Designing a nanobody against acylphosphatase

The surface of acylphosphatase covered by this nanobody consists of a helix and the β-strands beside it. It is rich in aspartate and glutamate, with several arginines and a hydrophobic patch of leucine and valine where helix meets sheet. All structures and effects on binding here are computed predictions, plausible guesses that have not been measured.

Target sequence: MQDPNIETLFIIVHGKVQGVGYRHATVRRAHMLGVTGWVQNMENGTVQAMVQGSPDQVDHMLEWMRRGPPAASVTELESRREDGGRRFKHFAQH

Starting nanobody: EVQLVESGGGLVQPGRSLTLSCAASGFTSSFFTMGWYRQAPGKQRELVALIIGGKTKYADSVKGRFTISRDNAKNSIYLQMNSLRPEDTALYYCAKAYITSLKFVNNNAFYWGQGTQVTVSS

In silico complex, binder last:
């Protein structure tokens, strides 16, 4: 059963975002904000993520993800609503 | 729960001005995308104006005439509509989405208001 105010978004991060500590920093930020989901490097050079939380948690998480850690250079962040009912208990690095 | 309540619509003559308001509740962050969309009878809903991360975007048909603004203390956004034309007649919706690229003009809003009618006629 999904809580009334839980949002789930699928995210694609473009730019110089692999090999720069992006996934590690993303996990740390998600833990600080109480966001659940996962983050993964993709073969095409992007980082993909699922982020789940309240509207405020997701707003703050996406604001951070647009910037990333200092070594990253994020050029675009795509997002879309995920309609599934899956609940994540953790924020995992894949 | 996120709620969006529009107000300020009405009947006005061409060339006049009108200010729409949208009071938001259910969130406190300032890192959101909010904006105005409109739908005329028999037409698809179209973007009018967005605020995203402190930046703004306007439909070409309203540039120079409409201004979107935000008052964080009141958790509200506004649409100042100047030099109104009959073609601006529509139901105007306030919308909230999460922060994304400004190329994001399709309907990715997660929350919508019920709308406020603007009618521009002689």
């Amino acid at each position: 059963m999904q809580d009334p105010n839980i949002e789930t978004l699928f995210i694609i991060v473009h730019g110089k975002v692999q090999g720069v500590g992006y996934r590690h920093a993303t996990v740390r930020r998600a833990h600080m904000l109480g966001v659940t989901g996962w983050v993964q490097n993709m073969e095409n050079g992007t980082v993909q993520a699922m982020v789940q939380g309240s509207p405020d948690q997701v707003d703050h998480m996406l604001e951070w993800m647009r910037r990333g850690p200092p070594a990253a250079s994020v050029t675009e962040l795509e997002s879309r609503r995920e309609d599934g009912g899956r609940r994540f208990k953790h924020f995992a690095q894949h | 729960e996120v709620q969006l309540v529009e107000s300020g619509g009405g009947l006005v003559q061409p060339g006049r001005s009108l200010t729409l308001s949208c009071a938001a509740s259910g969130f406190t962050s300032s890192f959101f995308t909010m904006g105005w969309y409109r739908q005329a009878p028999g037409k698809q809903r179209e973007l009018v104006a967005l605020i995203i991360g402190g930046k703004t975007k306007y439909a070409d048909s309203v540039k120079g005439r409409f201004t979107i603004s935000r008052d964080n203390a009141k958790n509200s956004i506004y649409l100042q509509m100047n030099s109104l034309r009959p073609e601006d007649t529509a139901l105007y919706y306030c919308a909230k989405a999460y922060i994304t690229s400004l190329k994001f003009v399709n309907n990715n809003a997660f929350y919508w208001g019920q709308g406020t009618q603007v009618t521009v006629s002689s």

Numbering runs sequentially along each chain, without an antibody scheme. At the start, the binder's CDR1 loop lies against target helix residues D56, D59, H60 and E63, while CDR3 reaches from that helix to strand residues E7, L9 and R81. Substitutions are always in the binder, and the residues they contact belong to the target. Each variant is made from, and compared with, the best design so far.

We begin with S29L in CDR1, where serine rests against D59 and hydrogen-bonds through its backbone to D56. The substitution is predicted to diminish binding. The variant cannot be placed reliably on the target, so its contacts are unknown, but leucine may be too bulky this close to the helix.

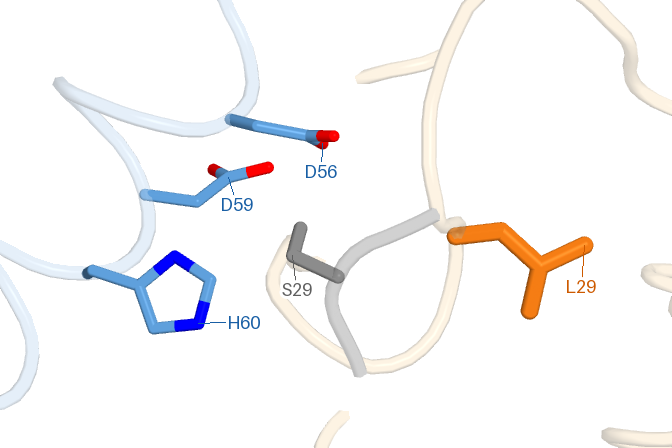
S29L is laid onto the earlier pose near target D56, D59 and H60, with the old side chain gray, the new one orange and target residues blue. These views use one predicted model apiece and draw its polar contacts as dashes; some don't hold up in repeat predictions, and the text doesn't count them.

In F32Y+T100M+F110N, F32 of CDR1 only grazes D59 and T100 of CDR3 grazes L77 and S79, whereas F110, also in CDR3, sits against E7, L9 and R81. The result is a predicted loss. No dependable pose emerges. Removing the ring at 110 could cost packing, though the three effects cannot be separated.

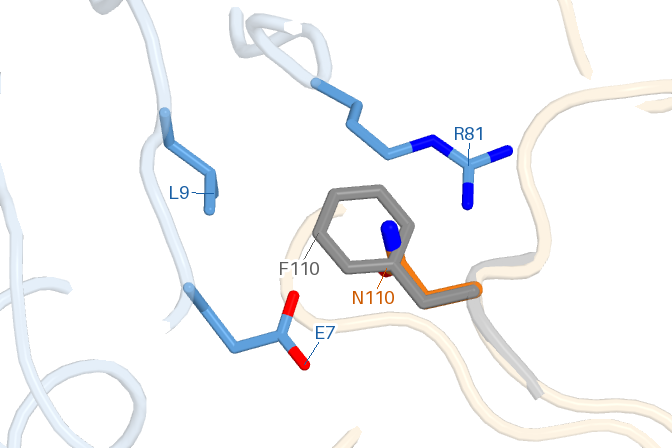
F110N is overlaid on the earlier pose beside target E7, L9 and R81.

F31Y+I99T+F110H changes that same ring, along with F31, which lies on H60 and E63, and I99, which has no stable partner. This combination is predicted to be deleterious. Its placement is uncertain; histidine may cover L9 less well than phenylalanine does.

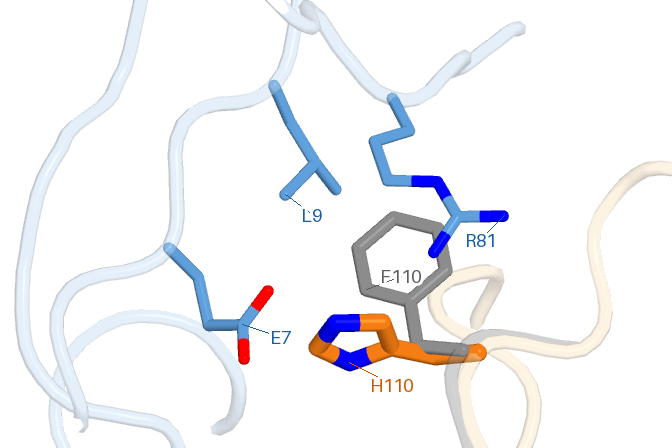
F110H is shown on the earlier pose with target E7, L9 and R81.

Y111W replaces a CDR3 tyrosine that both touches E7 and hydrogen-bonds to it. It is expected to reduce affinity. The new contacts are unresolved, but tryptophan lacks the hydroxyl and probably cannot reach the carboxylate in the same way.

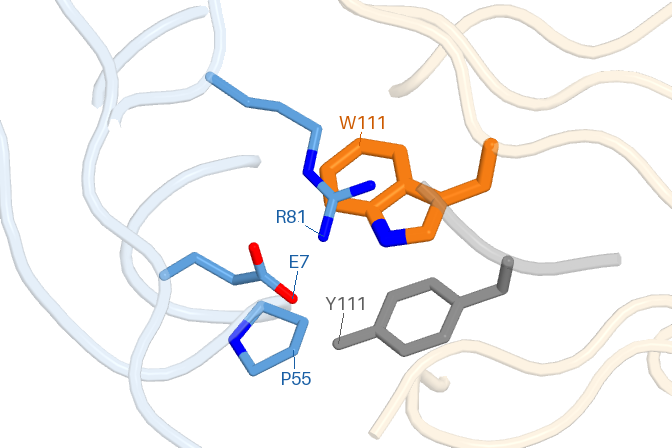
Y111W appears with target E7, P55 and R81.

T28R alters a CDR1 threonine that hydrogen-bonds to D56 through both backbone and side chain. It is predicted to destabilize the complex, and no clear binding mode remains. Although arginine complements aspartate in charge, it may be too long for so close a contact.

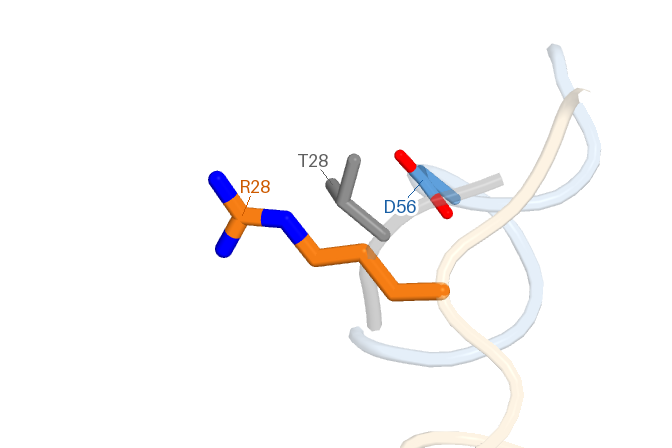
T28R is laid onto the earlier pose next to target D56.

F32P+K103R+F110Y involves the light contact of F32 with D59, a CDR3 lysine with no consistent partner, and the packing of F110 on E7, L9 and R81. Binding is predicted to diminish. Without a trustworthy pose, we can only suggest that proline distorts CDR1 or that the added hydroxyl at 110 fits poorly.

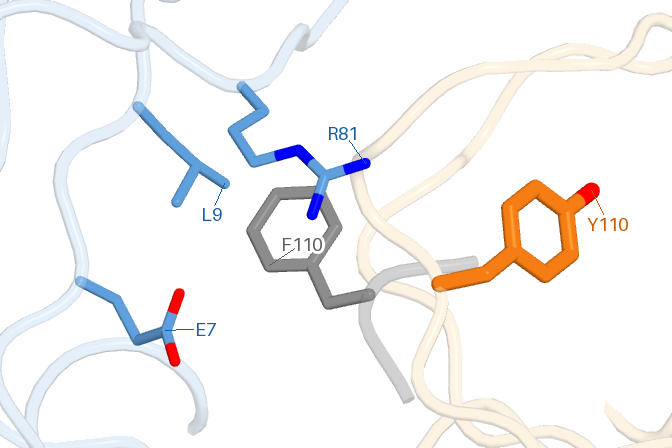
F110Y is overlaid on the earlier pose with target E7, L9 and R81.

F31R exchanges the ring lying on H60 and E63 for a flexible cation. This is a predicted loss, with no settled geometry. Any attraction to E63 apparently fails to make up for the aromatic surface.

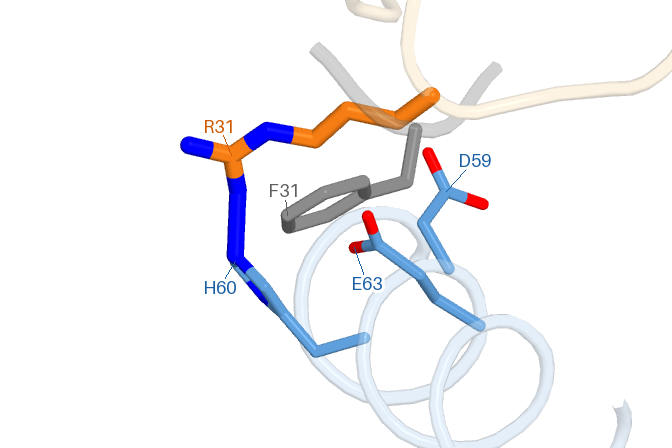
F31R is shown beside target D59, H60 and E63.

T28Y+K96H+F110A changes the threonine bonded to D56, the CDR3 lysine that forms a salt bridge with D59, and the ring over E7, L9 and R81. The variant is predicted to be deleterious. Its contacts cannot be assigned, but a mostly neutral histidine would be a weak partner for D59, and alanine offers little packing.

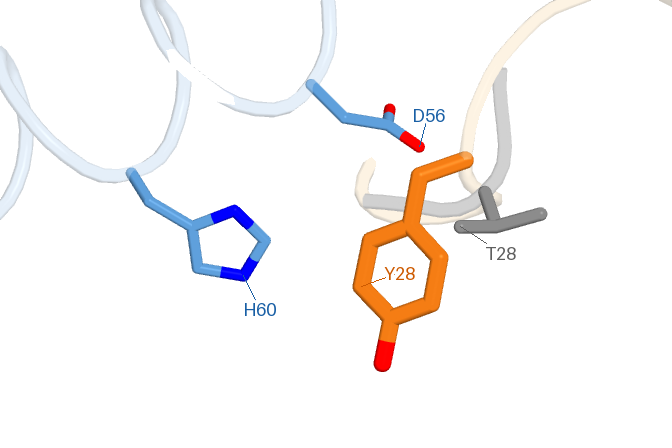
T28Y is placed on the earlier pose near target D56 and H60.

F31H puts a different ring at the position touching H60 and E63. Affinity is expected to fall, and the pose is again uncertain. Taken with F31R, this suggests that the site prefers a larger, less polar ring.

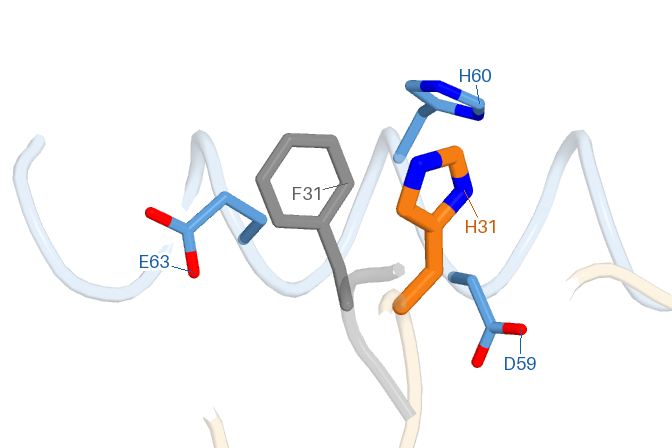
F31H is laid onto the earlier pose beside target D59, H60 and E63.

K96R keeps the positive charge at the salt bridge with D59. It is predicted to destabilize the complex severely. No reliable arrangement is found, but the broad guanidinium group may not fit where lysine's compact amine does. Conserving charge does not conserve shape.

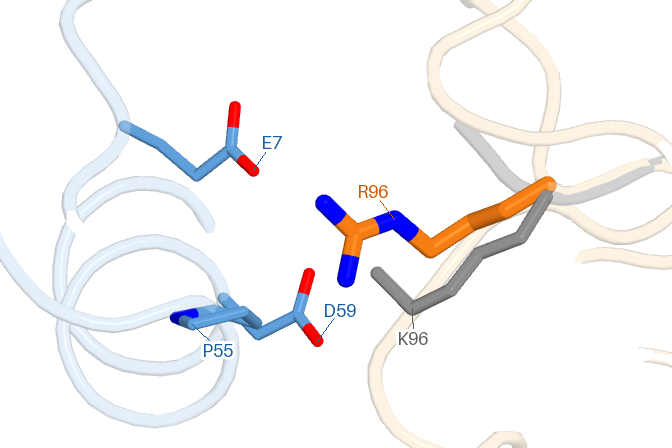
K96R is overlaid on the earlier pose with target E7, P55 and D59.

F31R+Y98A+I99Q changes the ring on H60 and E63, the unengaged I99, and CDR3 residue Y98, which nestles among E7, L9, P55, V58, D59 and L62. The outcome is a large predicted loss, with no credible pose. It exceeds that of F31R alone, plausibly because alanine leaves the hydrophobic patch uncovered, although I99Q may contribute.

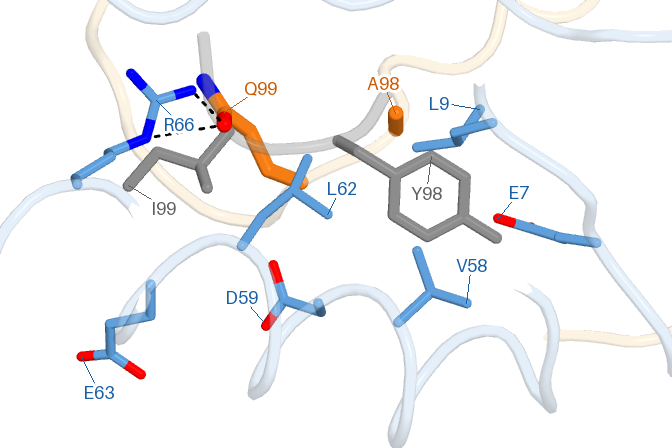
Y98A and I99Q appear with target E7, L9, V58, D59, L62, E63 and R66.

F31Y+F32A+N107D alters F31 on H60 and E63, F32 at the edge of D59, and N107, a CDR3 residue without a lasting contact. It is predicted to boost binding and becomes the best design so far, so all three substitutions carry forward. Y31 rests on H60, A32 still just brushes D59, and D107 remains unengaged. Elsewhere, Y98 gains contact with R81 and loses it with D59, and S29 loses its backbone bond to D56. A smaller residue at 32 might let the loops settle differently, but no single substitution can take the credit.

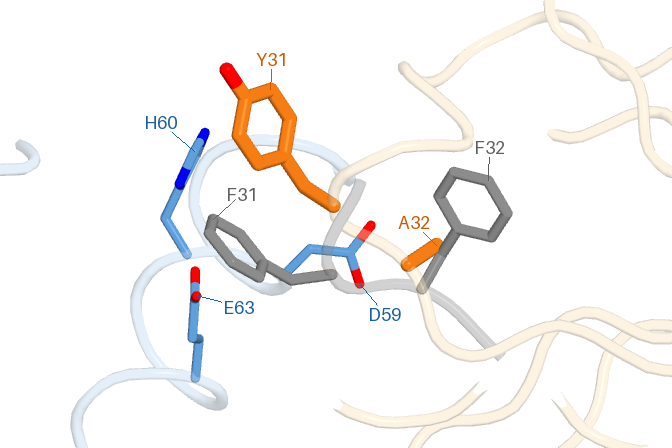
F31Y and F32A are shown with target D59, H60 and E63.

Next is F27N+T100S+Y111D. In the current design, F27 of CDR1 skims P55, D56 and D59; T100 touches R66 and L77 and hydrogen-bonds to the L77 backbone; and Y111 packs against and hydrogen-bonds to E7 and R81. The variant is expected to reduce affinity greatly. It cannot be positioned with confidence. One likely cost is that D111 removes a ring and brings negative charge toward E7.

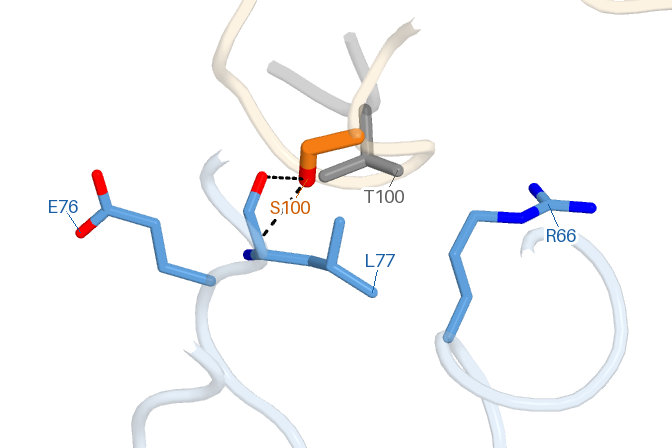
T100S is shown near target R66, E76 and L77.

T28S removes a methyl group from the residue whose backbone and side chain bond to D56. It gives a large predicted gain and is kept in the best design so far. S28 retains only the backbone bond, while Y98 regains its contact with D59. The smaller side chain may let the binder seat better against the helix, though the contacts do not fully explain so large an effect.

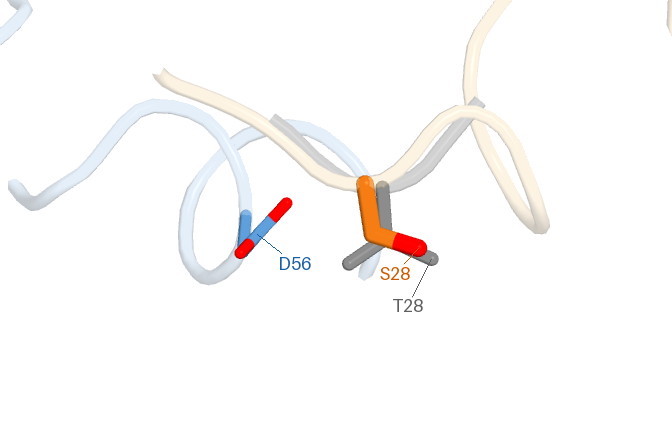
T28S appears beside target D56.

K103L replaces a CDR3 lysine that now lies against E76. It is predicted to diminish binding sharply. Leucine hardly reaches E76, and Y98 loses contact with D59. A long, positive side chain probably suits this acidic strand residue better than a branched hydrocarbon does.

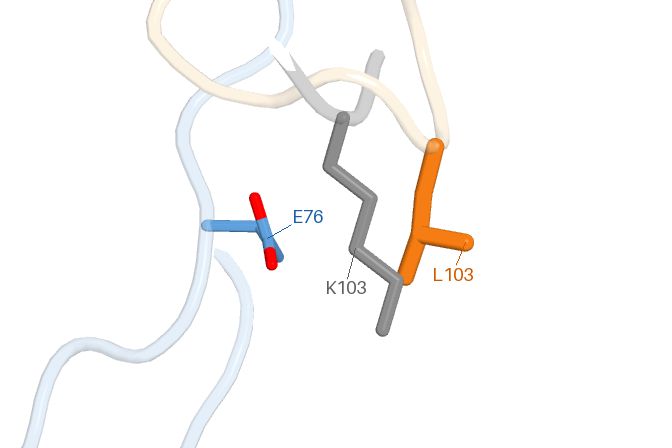
K103L is shown with target E76.

T100V swaps a hydroxyl for a methyl on a residue now packed against L62, R66 and L77. This is predicted to be strongly deleterious. Valine keeps R66 and L77 but loses L62. The hydroxyl may be better suited to the nearby L77 backbone, although their hydrogen bond is not seen in the best design so far.

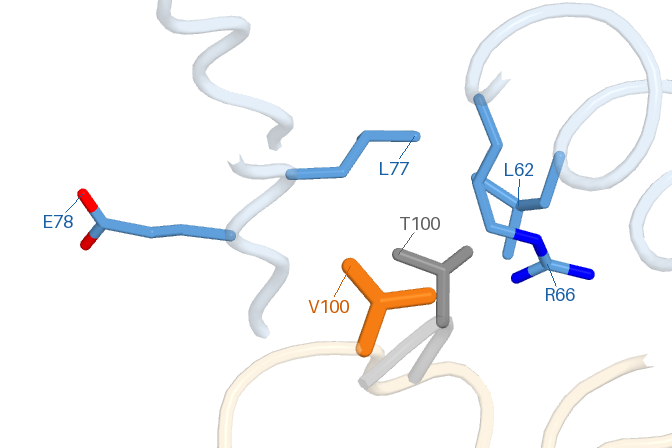
T100V appears among target L62, R66, L77 and E78.

F104K places a positive charge where a CDR3 phenylalanine lies across E76 and E78. The complex is predicted to be greatly destabilized. K104 finds no steady partner, binder S101 loses its hydrogen bond to E76, and K103 and Y98 lose contact with E76 and D59 respectively, although T100 gains a bond to the L77 backbone. The ring seems to hold this stretch of loop against the strand.

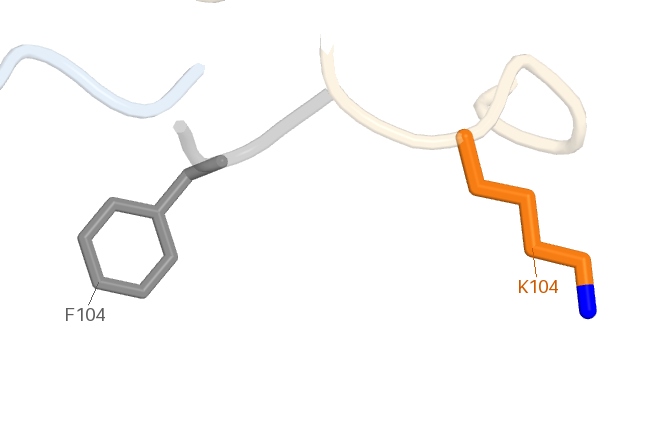
F104K is shown with the old binder laid onto the new pose and no target residue near enough to draw.

A32H+K103H+F104R changes the alanine brushing D59, the lysine on E76 and the ring on E76 and E78. It brings a large predicted loss and leaves the pose undetermined. This agrees with the single substitutions at 103 and 104, while the effect of H32 is unknown.

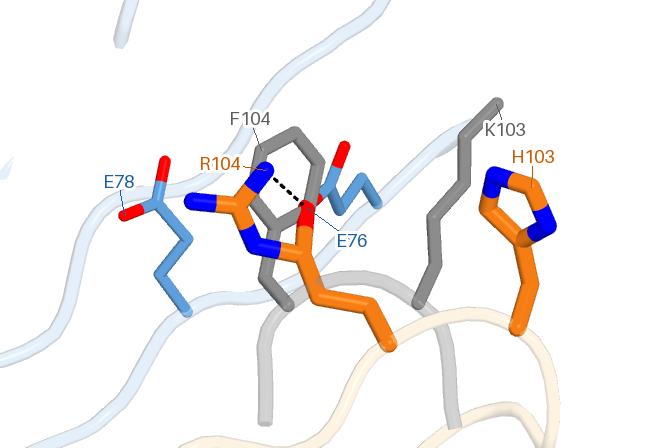
F104R and K103H appear with target E76 and E78.

The best design overall is T28S+F31Y+F32A+N107D. Its interface is modelled with confidence, and it is expected to bind far better than the start.

Final nanobody: EVQLVESGGGLVQPGRSLTLSCAASGFSSSYATMGWYRQAPGKQRELVALIIGGKTKYADSVKGRFTISRDNAKNSIYLQMNSLRPEDTALYYCAKAYITSLKFVNDNAFYWGQGTQVTVSS

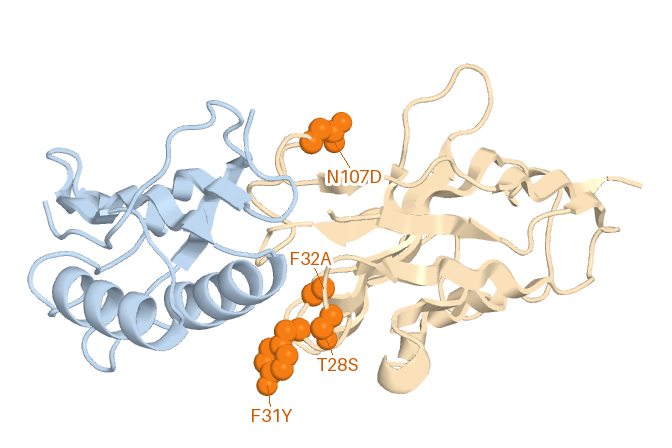
The final complex shows the target in pale blue, the binder in pale orange and the side chains that differ from the start as orange spheres.

For this target, the predictions favor a CDR3 that spans helix and sheet. Tyrosine at 98 covers target L9, V58 and L62 and hydrogen-bonds to E7, lysine at 96 pairs with D59, and tyrosine at 111 engages E7 and R81. Along the strand, they favor threonine at 100 against L77, lysine at 103 against E76, and phenylalanine at 104 across E76 and E78. Binder S101 adds a hydrogen bond to E76, and the backbones of N108 and F110 bond to R81.

In CDR1, the predictions favor a small serine at 28 beside D56, serine over leucine at 29, and a six-membered aromatic ring at 31 on H60 and E63. Y31, A32 and D107 are supported only as a group. The changes to avoid are added bulk at 28 or 29, trading the rings at 31 or 104 for cations merely because the surface is acidic, and seemingly conservative swaps such as K96R, T100V and Y111W, each of which is predicted to weaken binding.